# Sixty-three residues against a Bradyrhizobium autotransporter protein

The target was an autotransporter outer membrane beta-barrel domain-containing protein from Bradyrhizobium.

Target sequence: MNAGGVQIDWGAASATIVNGGVQYVYGSATGTTVLSGTQHVQAGGSADDTTIGSGALAFVHAGGTIDDVIFAGPNASLVLAQASAFTGTISGWQDHDSLDLGDILFSDGLTSMAYAQNGDNTGGTLTVSDGAHVATLHLLGQYSAADFALSSDGHGGTLITDPAVAQQAQLAPALHG

Starting minibinder: NVEIKITFADPEINAEFAARLKEFLQENPEALDYLDELPDEAPESEEEFDEFMKEFLRRIRRR

Predicted complex (target, then binder):
Amino acid sequence: MNAGGVQIDWGAASATIVNGGVQYVYGSATGTTVLSGTQHVQAGGSADDTTIGSGALAFVHAGGTIDDVIFAGPNASLVLAQASAFTGTISGWQDHDSLDLGDILFSDGLTSMAYAQNGDNTGGTLTVSDGAHVATLHLLGQYSAADFALSSDGHGGTLITDPAVAQQAQLAPALHG
Amino acid sequence: NVEIKITFADPEINAEFAARLKEFLQENPEALDYLDELPDEAPESEEEFDEFMKEFLRRIRRR
């Protein structure tokens, strides 16, 4: 029913443009641009140089791997089911972009965050821990700890957003009847 | 009709098995909701493709 197409790849895809559709990566994908829609990186699959546009999603399932990610618009989302295994880089993080750390349990008082900009000011390291698992996120660009807030992803994991988005979520009650 | 592009790991057999899977998905659009449950190893023979499809159908039916 959706207008976009579907690509399913067990081989090697390069320079794919997802425009309102879905890409499933069982093999490898390099240089995918998700203008809108979703990239799924499946168990055993790998992606590198993925660009996530406005409102677009990259979802890395357990056993999948993603290296370099570029947020290229507002409300871009990256989901890492095994964020503790992430070794790539993230650039272009802007307002309302989000990163979901599926294996980092969210709990007030247990889940912690620390950010350190490197000395040459080209990037920094955002570290998020629940005491058992640690996600180490290498960011390119210039950030501060105040740019990020932690909240629940609704499934037990940790969502990283900007403080304005997290503050609005705290004020909006759940309306599920 | 959803536009579907399928790439398997062996380009010499890619078009044959890709065309058959594409035809199945076009004829069974409800299967498009289960593309994250396709088998993770590409089929490289007729026997492997038969097992690939049996496994996919088993996963769909568990739903």

Every structure and binding outcome here came from a prediction model, not from measurement.

## Trial 1: I6Y, F8M and L35F

Together, I6Y, F8M and L35F made the binder much less likely to bind, by the model. Originally, I6 in the binder's strand and F8 just beyond it lay against the target's W10, while L35 in the second helix nestled against target V6, I8 and Y24. The variant could not be placed reliably. Larger rings may have crowded this hydrophobic patch, but no single substitution could be blamed.

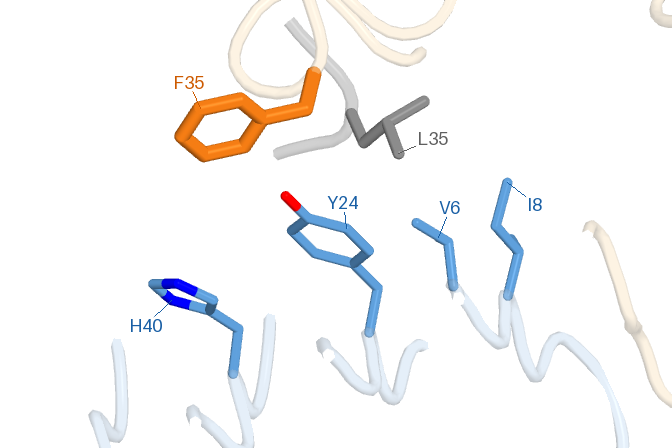
L35F beside target V6, I8, Y24 and H40, with the old side chain in gray, the new one in orange and target residues in blue. Dashes in these pictures mark polar contacts in a single prediction; some don't hold up in repeat predictions, and the text doesn't count them.

## Trial 2: L21Q

With L21Q, predicted binding became far less likely. L21, in the first helix, had rested on the target's W10, and with glutamine there the model found no convincing arrangement. A polar amide is probably a poor replacement for a hydrocarbon against tryptophan's ring face.

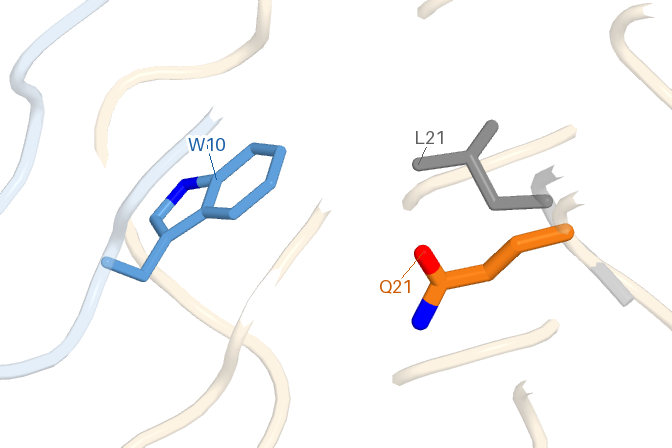
L21Q near target W10, with the variant laid onto the parent's pose.

## Trial 3: L25I, D36H and L38I

The model judged a variant carrying L25I, D36H and L38I much less likely to bind, and its placement was uncertain. In the parent sequence, L25 only grazed target I8, D36 hydrogen-bonded through its backbone to target Y26 and Q42, and L38 sat against target I8, W10 and Y26. Isoleucine branches closer to the backbone than leucine and may have fitted poorly, though its effect could not be separated from the histidine's.

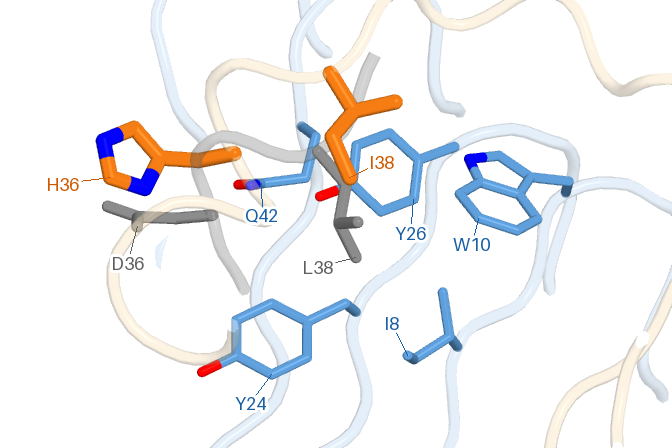
L38I and D36H with target I8, W10, Y24, Y26 and Q42.

## Trial 4: L35F and P39A

Pairing L35F with P39A sharply lowered the modelled likelihood of binding. P39, in the loop after the second helix, had made a backbone hydrogen bond to target W10, but the variant gave no dependable complex to compare. Alanine may have loosened the loop, or phenylalanine may have been too bulky for L35's place.

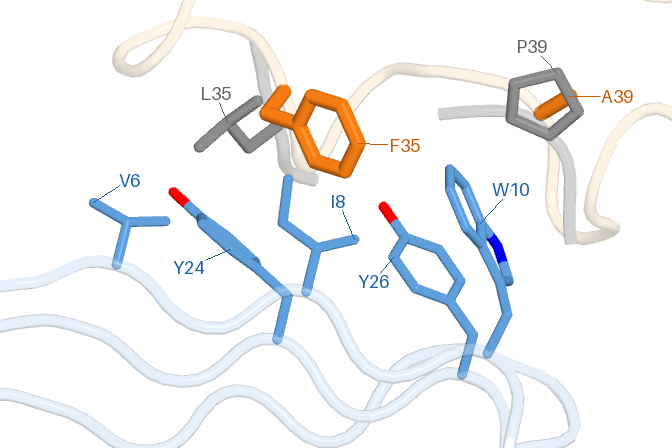
L35F and P39A with target V6, I8, W10, Y24 and Y26.

## Trial 5: E3I and L21F

E3I and L21F left the design less likely to bind, by the model. Position 3 kept its backbone hydrogen bond with target V6, and binder T7 gained one with target G11. However, F21 leaned on target I8, whereas L21 had leaned on W10. That shift might have weakened the packing around the tryptophan, although neither substitution was tested alone.

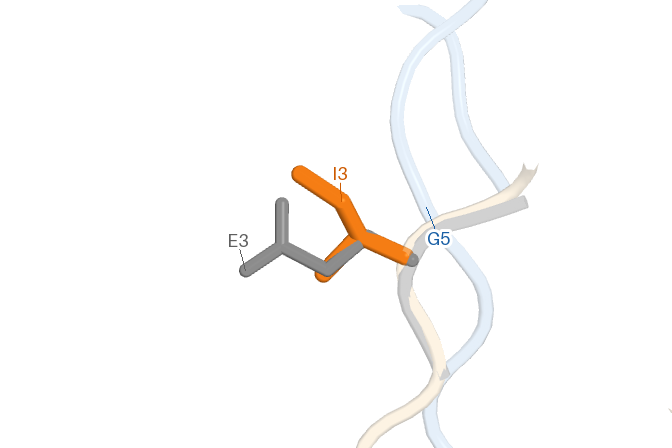
E3I beside target G5.

## Trial 6: L38T

L38T made binding far less likely in the prediction. This loop leucine had touched target I8, W10 and Y26 and bonded to Y26 through its backbone; with threonine, the model could not settle on a position for the binder. The shorter, more polar side chain probably could not fill that space. Like isoleucine in trial 3, it also branches next to the backbone.

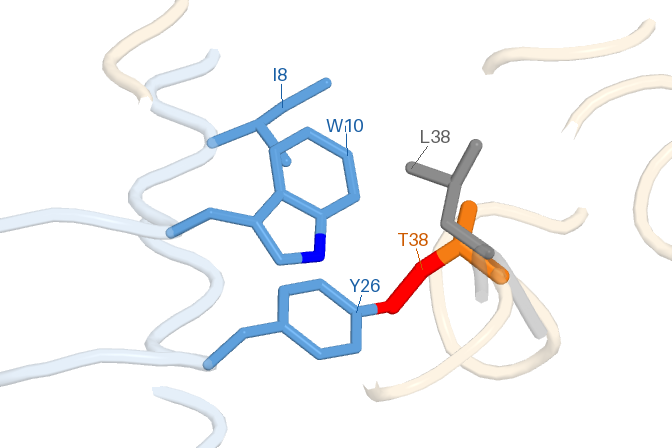
L38T among target I8, W10 and Y26.

## Trial 7: A42R

After A42R, the model rated the binder much less likely to bind. The methyl group of the binder's A42, further along the same loop, had been tucked against target W10. No trustworthy complex emerged with arginine, suggesting that a long, charged side chain did not suit such close quarters.

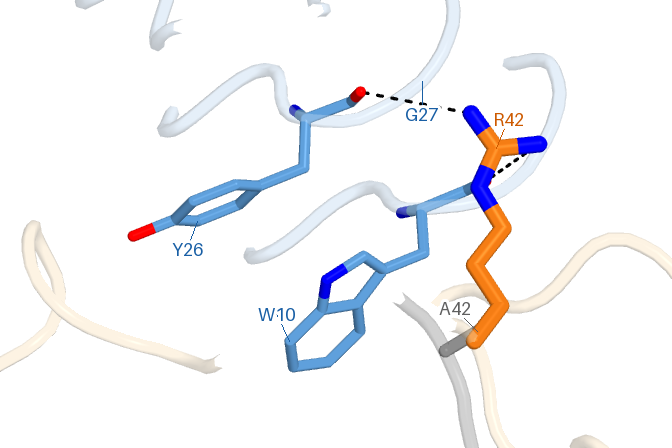
A42R near target W10, Y26 and G27.

## Trial 8: E3D and T7L

The combination of E3D and T7L was more likely to bind, by the model, and became the parent sequence. D3 preserved the backbone bond with target V6. L7 kept threonine's backbone bonds with target I8 and W10, added one with G11 and laid its side chain against target D9. Extended strand pairing was a plausible explanation, but the credit belonged to the two substitutions jointly.

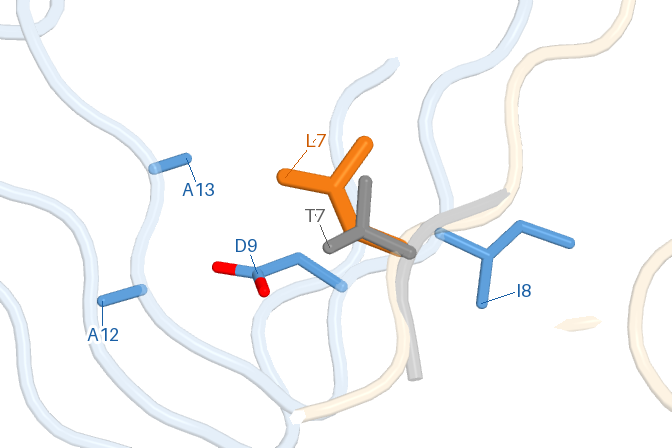
T7L alongside target I8, D9, A12 and A13.

## Trial 9: E41R

E41R left the predicted chance of binding about the same and was not kept. Glutamate and arginine at this loop position both merely brushed target W10. Reversing the charge probably mattered little because the side chain contributed so little to the interface.

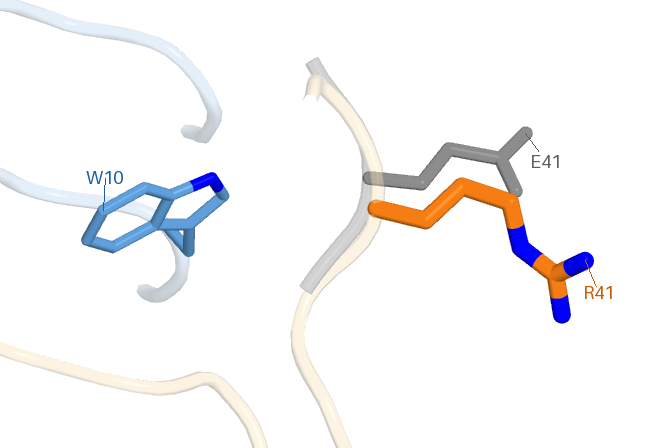
E41R near target W10.

## Trial 10: E41P

With E41P, the design was about as likely to bind as before, by the model, so the parent sequence stood. Proline made no lasting contact with the target. The binder's P39 lost its backbone hydrogen bond to target W10 while D40 gained a hydrogen bond to that residue, an exchange that may have evened out.

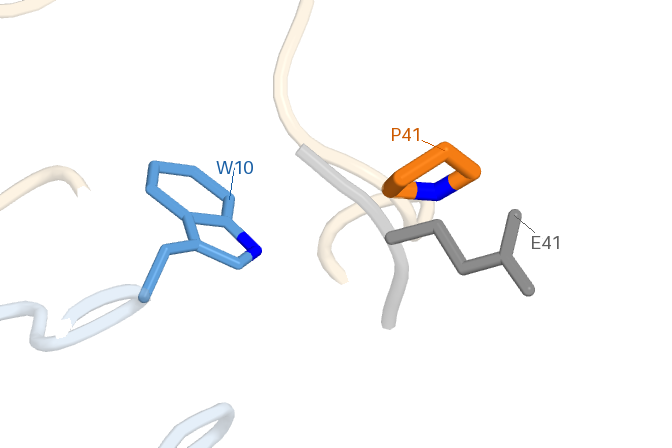
E41P near target W10.

## Trial 11: D40S

D40S raised the modelled likelihood of binding and was carried forward. Aspartate at this loop position had pressed against target Y26, whereas serine only skimmed target W10, Y26 and A43. Lighter contact did not itself explain the gain. Removing a negative charge from beside an aromatic ring, on a generally acidic target, may have helped.

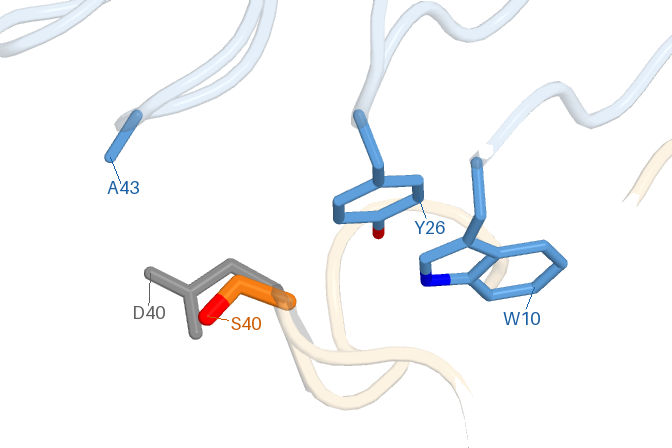
D40S with target W10, Y26 and A43.

## Trial 12: L35M and E41K

The model found the design less likely to bind with L35M and E41K. M35 retained leucine's packing on target I8 and Y24 and its backbone bond to Y26, but lost touch with V6. K41, like the glutamate, hardly reached target W10. The earlier tolerance at position 41 cast suspicion on methionine, without isolating it.

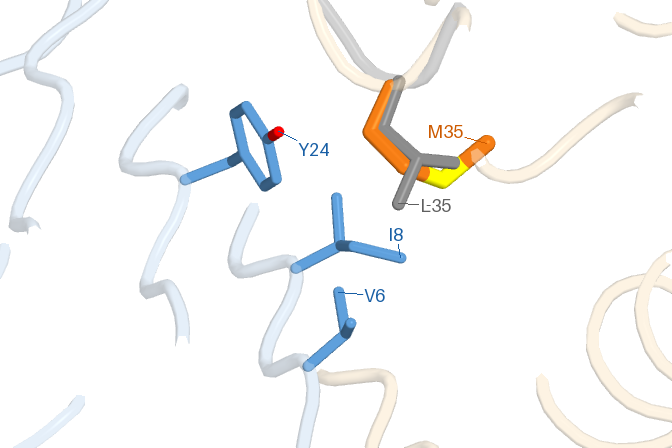
L35M against target V6, I8 and Y24.

## Trial 13: E37F, P39Y and A42S

E37F, P39Y and A42S together made predicted binding much less likely and left the binder's position unresolved. E37 had only glanced off target Y26, while P39 and A42 both engaged target W10. Adding bulky rings, removing proline's rigidity or putting a hydroxyl against the tryptophan could each have disturbed this loop.

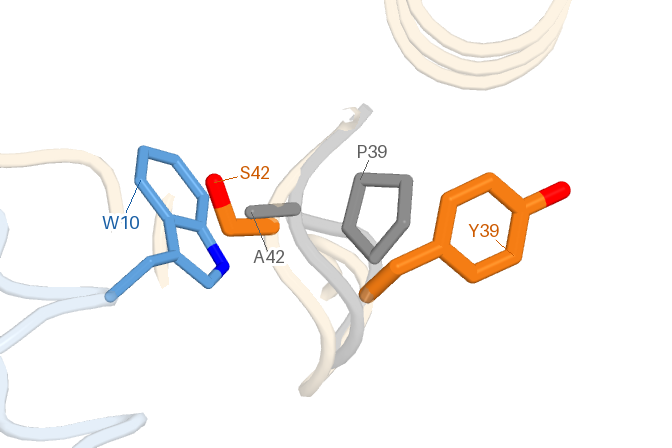
P39Y and A42S around target W10.

## Trial 14: A9P, I13H and Y34L

With A9P, I13H and Y34L, the binder was more likely to bind, by the model, and all three entered the parent sequence. Just past the strand, A9 had lightly touched target W10 and G11; P9 now sat against W10, as proline rings often do with aromatics. Helix positions 13 and 34 had no steady target contact before or after. Elsewhere, binder D3 gained packing and a hydrogen bond with target N2, and binder I6 picked up contact with target I8. Proline offered the most direct explanation, though the helix substitutions could have acted through the fold.

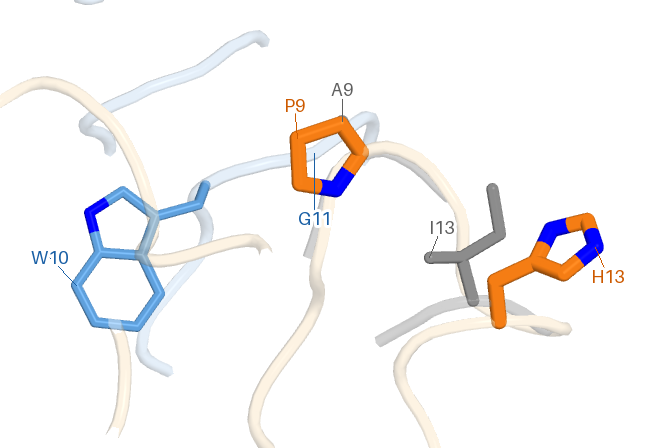
A9P and I13H with target W10 and G11.

## Trial 15: E41K and F52M

E41K with F52M made little difference to the modelled chance of binding, and neither was adopted. Position 41 again only brushed target W10. In the third helix, M52 lay against W10 as phenylalanine had, suggesting that a flexible hydrophobic side chain could stand in for the ring.

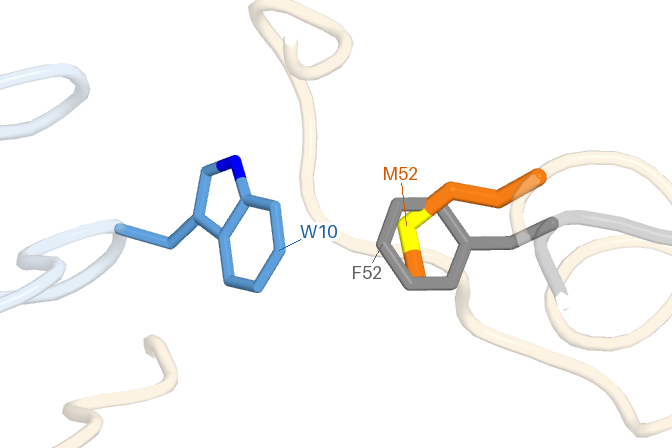
F52M beside target W10.

## Trial 16: K5E and F52M

The model considered a variant with K5E and F52M about as likely to bind as the parent sequence, which was retained. E5 kept the strand's backbone bonds with target V6 and I8 and added packing and a hydrogen bond with Q7. M52 again met target W10, while binder E37 lost its backbone bond to target Y26. The new contacts brought no evident net benefit.

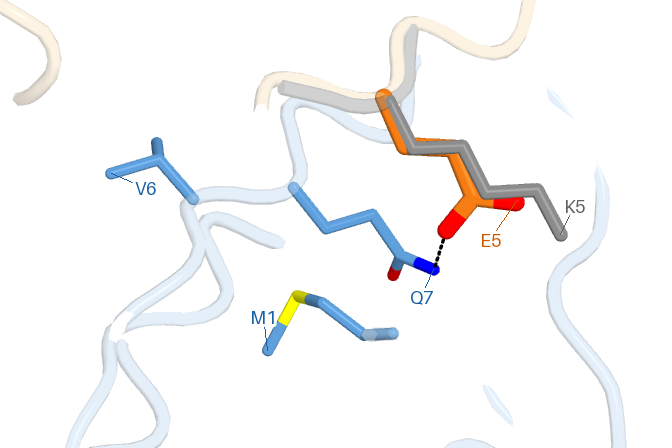
K5E with target M1, V6 and Q7.

## The final design

The best design came from trial 14 and carried E3D, T7L, A9P, I13H, Y34L and D40S. By the model, it was far more likely to bind than the starting sequence, with a confidently predicted interface.

Final sequence: NVDIKILFPDPEHNAEFAARLKEFLQENPEALDLLDELPSEAPESEEEFDEFMKEFLRRIRRR

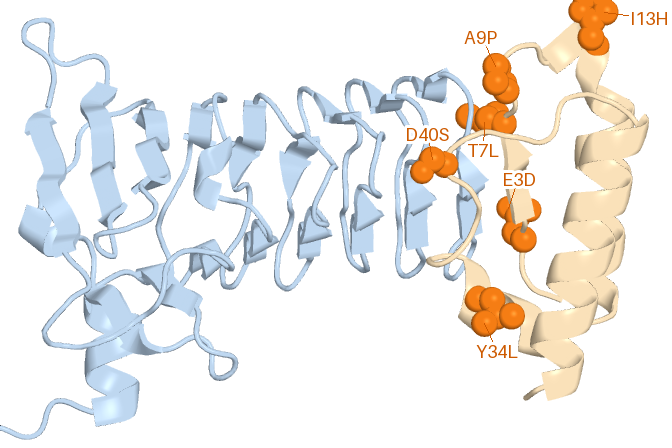
The final complex, with the target in pale blue, the binder in pale orange and side chains that differ from the start as orange spheres.

## What this target wants

The predictions favored a binder that paired backbone to backbone with target V6, I8, W10 and G11, using positions 3, 5 and 7. Those bonds survived several side-chain changes. In the final design, D3 also reached target N2, and L7 lay against target D9 and A13.

They also favored a hydrophobic enclosure for target W10, built from binder I6, F8, P9, L21, L38, A42, P43 and F52, with methionine apparently acceptable at 52. Leucine at 35 and 38 covered target I8, Y24 and Y26 between them. The backbone of binder residues 35 to 39 bonded to target W10, Y26 and Q42, and the small, neutral S40, preferred over aspartate, bonded to the backbone of target A43. Position 41 tolerated either charge or proline.

The clearest things to avoid, by the model, were glutamine at 21, threonine at 38 and arginine at 42. Replacing L35 or P39 also accompanied poorer predictions, though always alongside other substitutions.